User: Which surface of the target does this antibody Fv cover? The target is an HPr component of the phosphotransferase system from Lachnospiraceae.

Target sequence: MKFRIKLMSAKDAEEFVRIASSYDYDIDLKSGIAYLDAKSLLGVISCGVKREMEVICQDADKTFFNRVKKFAIA

Starting design: VH: QVQLVQSGAEVKKPGASVKVSCKASGYTFTAIAIHWVRQAPGQGLEWMGYIIIDLDYTKYAQNFQDRVTMTRDTSISTAYMELSRLRSDDTAVYYCARDNYEPPLTPIMDYWGQGTTVTVSS VL: DIVMSQSPSSLSASVGDRVTITCKSSQSLSSSGGRYDYLAWYQQKPGKSPKLLIYWADTLESGVPDRFSGSGSGTDFTLTISSLQPEDFATYYCQQLRDDFTFGQGTKLEIK

Co-folded model of the target and the binder:
């Protein structure tokens, strides 16, 4: 499952990482050719704020997507 | 060449505050974070917090939450750590360390300042 | 808080010895996907700042001699020095970098 997000503040990044960390499966953020750990607070705040990123995860029932969809973009 | 140069040694009385500076050179100061770590005499390393320079975002260790303030001045590539209401057990060497999160984007404290000795004596 | 426990607290050894130091965390340090373990090792000599040796549990920092190696995953990690040199007598720390960035209590390596 893939969808795009943009986190506009450190507070958005904190919320996103907290939600992502509650899931056992891998959640990757792709920024250009680089991959970020969606569960790493420092990494996401430092490199993911005000940047369009692609979320890549196994979210079969879409529970993760529904909890973070307020950050989703086109 | 990455360098972190810290301010000189300080002697303080209990109840005072200390502000330690960390001047960075050899890299883009605003691109990464600065951590602060202290070491009491004969003791281990204790993480105090970090500041993400570009965002002015801070996170503090729980036991420093109400006494520490981390700031920066991007015009002079300098980070600061201020510790208030000093006690004798705050006597330590205080280090700054840069966080390197080149891809893959994970925290790595790769360069450290030389340390600043703070002595709190009655 | 993630608690880091090092073993042993101190160790006496001779030049040429093989040395192992262990580090255990109270929580898994594995990244999403298992690509990394958020674990670093540092060397500190008296009066000096810590020096990064190993990051991601097993990746050697540039300029560090290859007699140093790291291993382990999840909660159990090991630093190995394959043949001690005189300059290796120091205190060694592990650090978790997942959250709160806590250190182990240190292992002092002394000449026998």
């Amino acid at each position: 499952m893939k969808f795009r997000i943009k986190l506009m503040s450190a507070k958005d990044a904190e919320e996103f990482v907290r939600i992502a960390s509650s899931y056992d499966y891998d959640i990757d953020l792709k920024s250009g050719i680089a991959y970020l750990d969606a569960k790493s607070l420092l990494g996401v705040i430092s490199c993911g704020v005000k940047r369009e990123m692609e979320v890549i995860c196994q979210d079969a029932d879409k529970t993760f997507f529904n909890r973070v969809k307020k950050f989703a973009i086109a | 060449q990455v360098q972190l140069v810290q301010s000189g040694a300080e002697v303080k009385k209990p109840g005072a505050s200390v502000k330690v500076s960390c001047k960075a050179s050899g890299y883009t100061f605003t691109a990464i974070a600065i951590h602060w770590v202290r070491q009491a005499p004969g003791q281990g390393l204790e993480w105090m917090g970090y500041i993400i320079i570009d965002l002015d975002y801070t996170k503090y260790a729980q036991n420093f939450q109400d006494r520490v303030t981390m700031t920066r001045d991007t015009s002079i590539s300098t980070a600061y750590m201020e510790l208030s209401r000093l006690r004798s057990d705050d006597t330590a060497v205080y280090y700054c360390a840069r966080d390197n999160y080149e891809p893959p984007l994970t925290p790595i404290m790769d360069y450290w300042g030389q340390g600043t000795t703070v002595t709190v004596s009655s | 808080d993630i608690v880091m426990s090092q073993s042993p607290s101190s160790l006496s050894a001779s030049v040429g010895d093989r040395v192992t130091i262990t580090c255990k965390s109270s929580q898994s340090l594995s990244s999403s996907g298992g690509r990394y373990d958020y674990l670093a090792w540092y060397q500190q000599k008296p009066g000096k700042s810590p020096k990064l040796l190993i990051y991601w549990a097993d990746t050697l920092e540039s300029g560090v001699p290859d007699r140093f190696s790291g291993s382990g995953s999840g909660t159990d990690f090991t630093l190995t020095i394959s043949s001690l040199q005189p300059e290796d007598f120091a205190t060694y720390y592990c650090q978790q970098l997942r959250d709160d960035f806590t250190f182990g209590q240190g292992t002092k390596l002394e000449i026998k």

Model: It covers a largely hydrophobic helical patch and a more polar stretch of strands. The heavy chain lies over target L42, I45, S46 and C47 and reaches A10 and E14, while light CDR-L1 meets the acidic D26, D28 and D37. All structures and binding effects here are computed, not measured, and may be mistaken.

Binder residues are marked heavy or light and numbered sequentially along each chain; unmarked residues are the target's. Each variant is compared with the running best, initially the starting design.

User: What does light G33S do?

Model: Light G33S is predicted to bind more weakly. The glycine's backbone hydrogen-bonds to D26. The variant cannot be placed reliably, so it is only an inference that a side chain disturbs this loop.

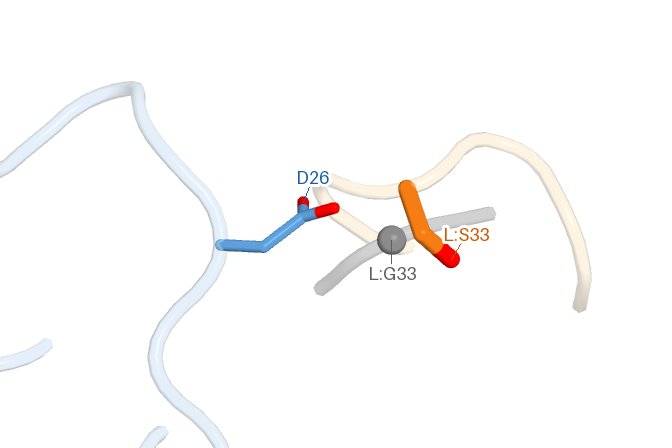
Light G33S near target D26, overlaid on the earlier pose, with the old side chain gray, the new one orange and target residues blue. Dashes in these pictures mark polar contacts in a single prediction; some don't hold up in repeat predictions, and the text doesn't count them.

User: And heavy Y101V + light R35N?

Model: The predicted effect is negative. Heavy Y101 rests against L42, S46 and C47 and hydrogen-bonds to S46, while light R35 forms a salt bridge with D28. The new contacts are uncertain, and either mutation could be responsible.

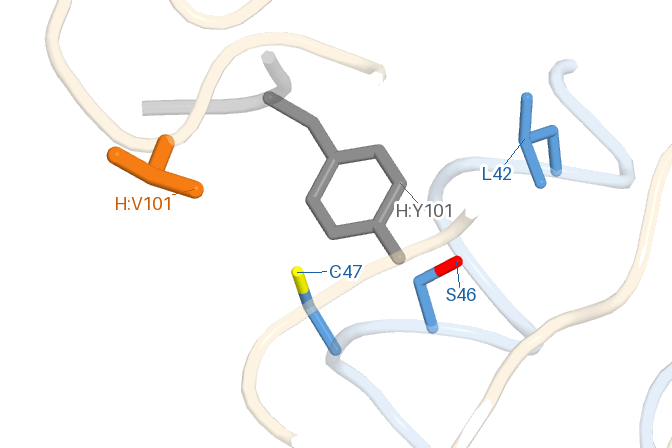
Heavy Y101V, overlaid on the earlier pose, with target L42, S46 and C47.

User: How does heavy H35A + light R35Q fare?

Model: It is a far poorer predicted binder. Heavy H35 only grazes L42, though it may support the surrounding loops, and glutamine lacks the charge that light R35 offers D28. Without a dependable pose, both explanations stay open.

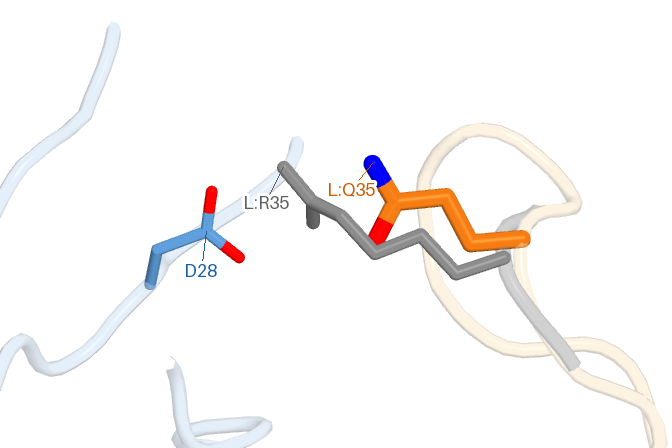
Light R35Q beside target D28, superimposed on the earlier pose.

User: What about heavy K59I + heavy Y101Q?

Model: The modelled interaction gets weaker. Heavy K59 hardly reaches L41, whereas heavy Y101 lies along the helix. Losing that ring may matter, but the variant's placement is unresolved and the mutations are not separated.

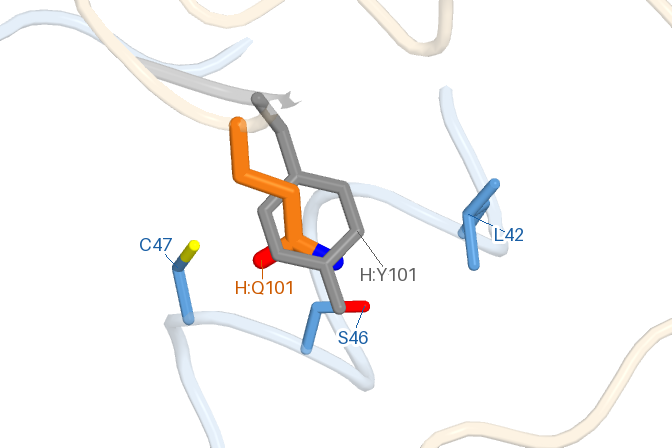
Heavy Y101Q on the earlier pose, beside target L42, S46 and C47.

User: What happens with light S32P + light R35K?

Model: This variant is expected to be a much weaker binder. Light S32 hydrogen-bonds to the I27 backbone, touches K39 and uses its own backbone to bond with D37. Proline has neither a hydroxyl nor a backbone NH, and lysine keeps arginine's charge without its reach. Either could hurt, although no trustworthy pose shows how.

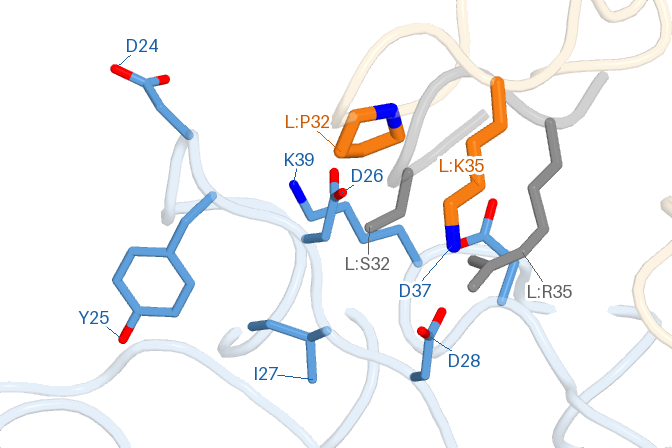
Light S32P + light R35K, overlaid on the earlier pose, near target I27, D28, D37 and K39.

User: And light S31D + light Y38F?

Model: The pair is predicted to bind more weakly. Light Y38 hydrogen-bonds to D37, which light S31 just brushes. The new arrangement is uncertain, but removing a hydroxyl and adding a negative charge both seem ill suited to that aspartate.

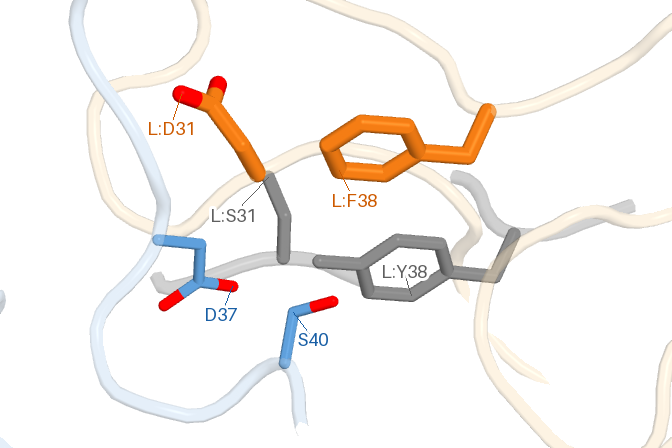
Light Y38F + light S31D with target D37 and S40.

User: How about heavy Y101N + light G33H?

Model: It is a poorer predicted binder. The mutations replace the ring against the helix and the glycine bonded to D26. No clear pose emerges, though the result agrees with light G33S.

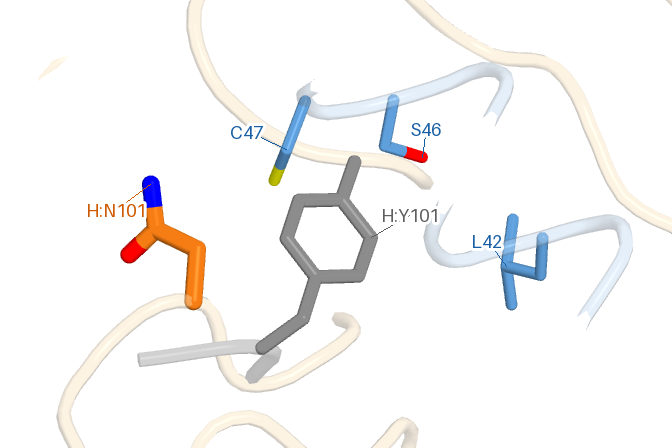
Heavy Y101N superimposed on the earlier pose, with target L42, S46 and C47.

User: What does heavy L55I + heavy L105I do?

Model: Its predicted effect is negative. Heavy L55 contacts I45 and V49, and heavy L105 contacts L36 and C47. Isoleucine is similarly hydrophobic but branches closer to the backbone, so shape may matter at one or both sites. Where the isoleucines settle is unclear.

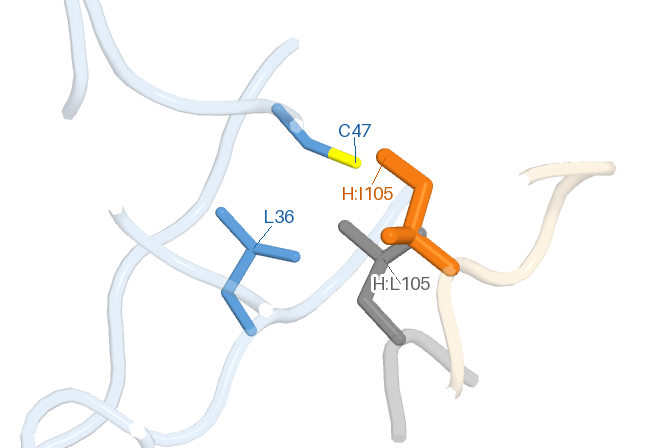
Heavy L105I beside target L36 and C47.

User: And heavy Y57K + heavy Y101H?

Model: The modelled interaction gets much weaker. Heavy Y57 lies against A10, E14 and I45 and hydrogen-bonds to E14, while heavy Y101 covers the area around S46. Both footholds on the helices change together, and the variant has no reliable placement to help divide the blame.

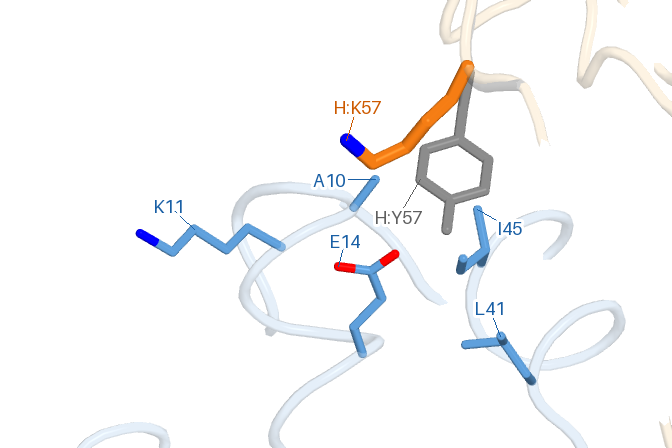
Heavy Y57K on the earlier pose, near target A10, E14 and I45.

User: What about heavy A33G + light G33R?

Model: This is expected to be a weaker binder. Heavy A33 only skims L42, and light G33 bonds to D26. Arginine might seem suited to that acidic neighborhood, yet it fares like serine and histidine. The loop may need glycine, although the pose is uncertain and the heavy mutation could contribute.

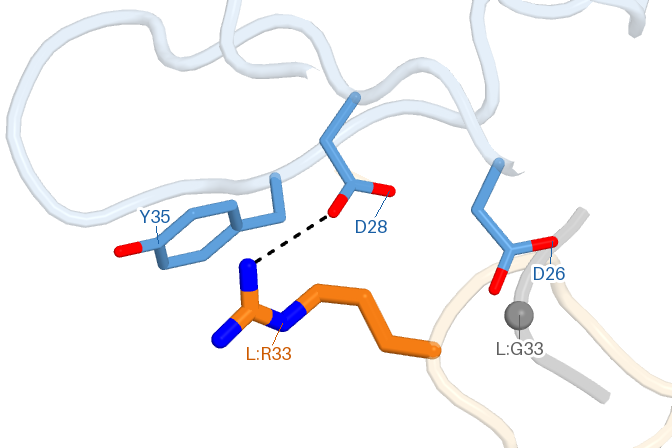
Light G33R with target D26, D28 and Y35.

User: How does heavy I52V fare?

Model: Heavy I52V is predicted to bind much more tightly and becomes the running best. In CDR-H2, isoleucine touches L42 and I45; valine keeps only I45, while light Y38 gains packing against D37. A smaller side chain may let the interface settle, but these contacts alone do not explain so large an effect.

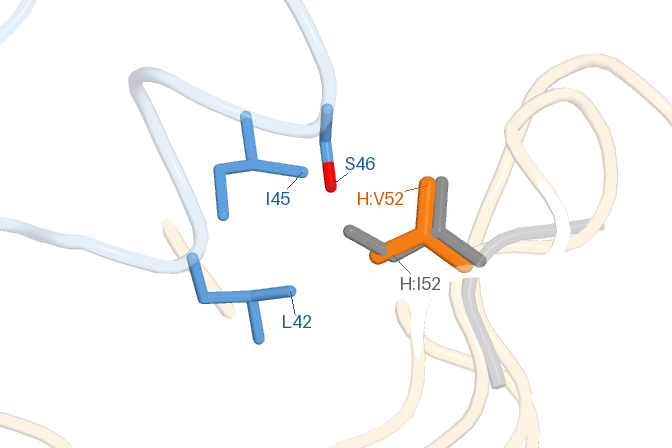
Heavy I52V beside target L42, I45 and S46.

User: And heavy Y101G + heavy P107N?

Model: The predicted effect is positive, and both CDR-H3 mutations are carried forward with heavy I52V. In the running best, heavy Y101 touches only C47, so glycine, which hardly reaches it, gives up little. Heavy N107 keeps proline's contact with L42 and adds hydrogen bonds to S40 and the G43 backbone. Heavy T106 now meets G43, and light S32 replaces light S31 in packing against D37.

The new bonds plausibly help, but neither mutation is isolated. Earlier replacements of heavy Y101 come with other partners and another background, so they do not prove the ring essential.

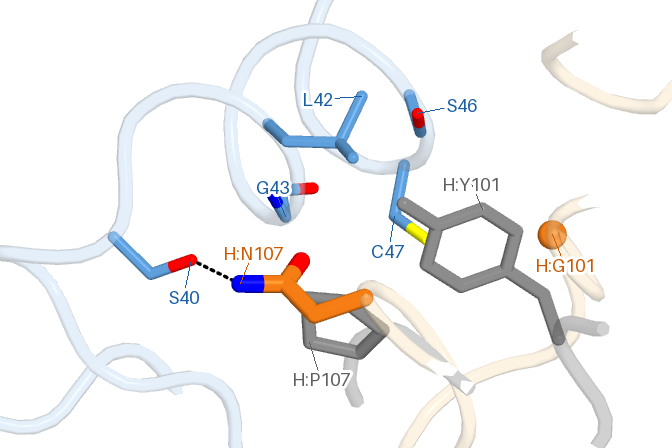
Heavy P107N + heavy Y101G with target S40, L42, G43 and C47.

User: What happens with heavy Y57I + light F101Y?

Model: It is a far poorer predicted binder. Heavy I57 keeps A10 and I45 but loses both packing and hydrogen bonding with E14, and light Y101 nearly lets go of L42. Heavy A33 gains L42 and heavy P103 trades C47 for S46, while heavy V52 loses I45 and heavy L55 loses V49. The cost may be spread across these changes.

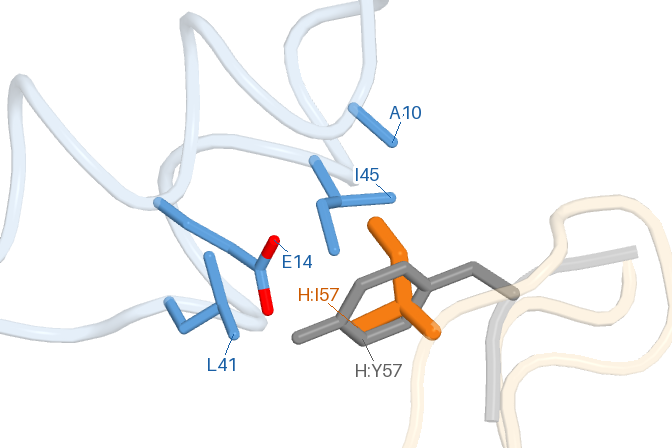
Heavy Y57I near target A10, E14, L41 and I45.

User: How about heavy L55E + heavy T106L?

Model: The modelled interaction becomes far weaker. Heavy E55 touches I45 as well as leucine's V49, heavy L106 adds C47 to threonine's G43, and the binder shifts on the target. Added contact need not be favorable: a charge against hydrophobic residues is probably costly, and the larger leucine may crowd the helix.

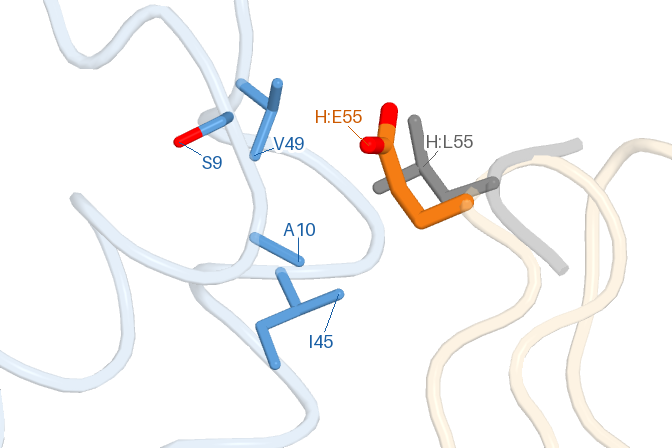
Heavy L55E with target S9, A10, I45 and V49.

User: What does heavy I32H + heavy A33P do?

Model: This variant is expected to be a stronger binder and becomes the running best. In CDR-H1, heavy position 32 has no lasting target contact before or after. Heavy P33 sits against L42 and S46, where alanine only brushes L42. Heavy V52 also gains S46, and heavy P103 gains A34 and L36. Proline may fill a gap and stiffen the loop, though its share cannot be separated from histidine's.

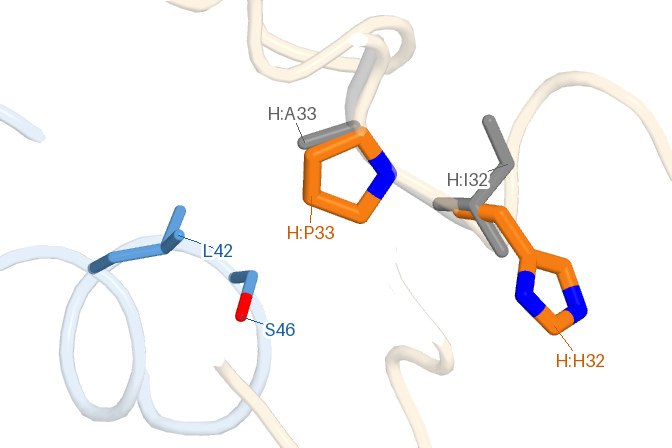
Heavy A33P + heavy I32H with target L42 and S46.

User: And heavy Y57K by itself?

Model: Heavy Y57K is predicted to bind much more weakly. Lysine keeps A10 and forms a salt bridge with E14, but gives up tyrosine's packing against E14 and I45. An exposed charge pair apparently cannot replace a ring that both packs and hydrogen-bonds.

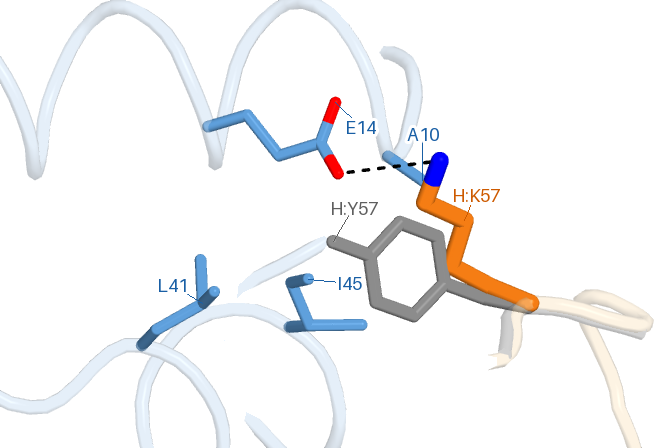
Heavy Y57K beside target A10, E14, L41 and I45.

User: What about heavy P33H?

Model: The predicted effect is negative. Histidine retains L42 and S46 and even hydrogen-bonds to S46, but heavy V52 loses S46 and heavy L55 loses I45. The bulkier ring may hold its neighbors off the helix.

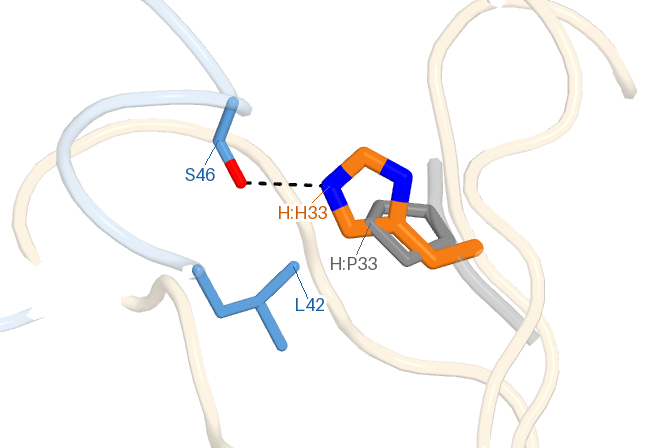
Heavy P33H with target L42 and S46.

User: How does heavy Y57K + light R35L fare?

Model: It is expected to be a much weaker binder. Heavy K57 touches A10 and I45 here, with a salt bridge to E14 in place of tyrosine's packing and hydrogen bond. Light L35 loses arginine's salt bridge with D28 and its contact with target Y35. Since heavy Y57K alone carries a large predicted penalty, the cost of light R35L remains unclear.

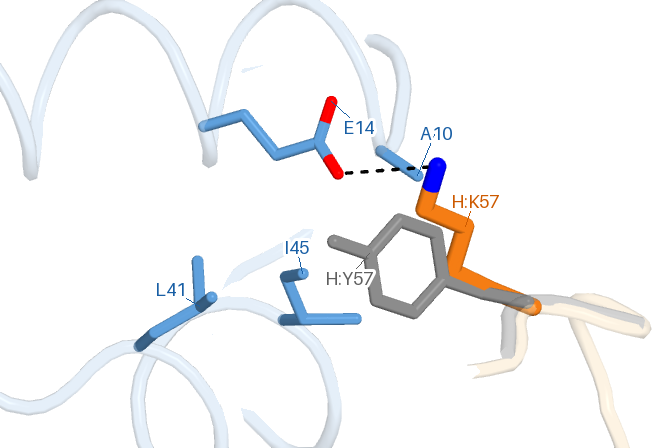
Heavy Y57K near target A10, E14, L41 and I45.

User: Which design ranks highest overall?

Model: The one carrying heavy I32H + heavy A33P + heavy I52V + heavy Y101G + heavy P107N, with the light chain unchanged. It is a far better predicted binder than the start, and its interface is modelled with confidence.

Final design: VH: QVQLVQSGAEVKKPGASVKVSCKASGYTFTAHPIHWVRQAPGQGLEWMGYIVIDLDYTKYAQNFQDRVTMTRDTSISTAYMELSRLRSDDTAVYYCARDNGEPPLTNIMDYWGQGTTVTVSS VL: DIVMSQSPSSLSASVGDRVTITCKSSQSLSSSGGRYDYLAWYQQKPGKSPKLLIYWADTLESGVPDRFSGSGSGTDFTLTISSLQPEDFATYYCQQLRDDFTFGQGTKLEIK

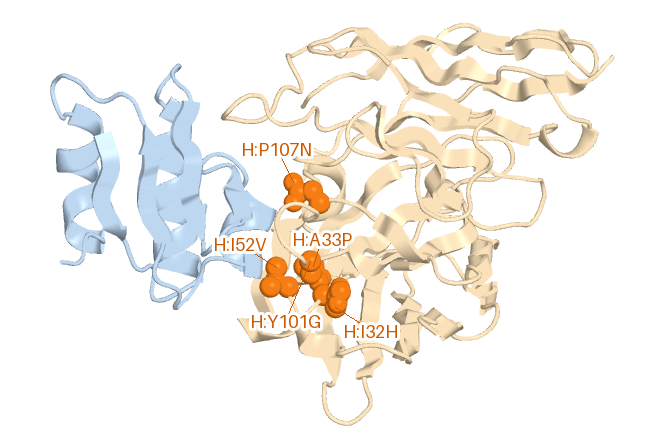
The whole final complex, with the target pale blue, the binder pale orange and side chains that differ from the start as orange spheres.

User: What does this target want from a binder?

Model: On the helices, the predictions favor closely fitted hydrophobic side chains: heavy P33, heavy Y50 and light F101 around L42, with heavy V52 and heavy L55 at I45. Single mutations support compact residues at heavy 33 and 52, and tyrosine at heavy 57 to pack and hydrogen-bond with E14. In CDR-H3, the favored design sets heavy P103 against A34, L36 and C47, heavy T106 against G43, and the polar heavy N107 at S40.

On the acidic strands, they favor hydrogen bonding from light S32 and light Y38, glycine at light 33 and arginine at light 35 opposite D28, though only the glycine is tested alone.

They argue against extra bulk at heavy 33 or 52, lysine at heavy 57 and a side chain at light 33. More tentatively, from paired mutations, they disfavor proline at light 32 and negative charge beside D37 or the hydrophobic I45 and V49.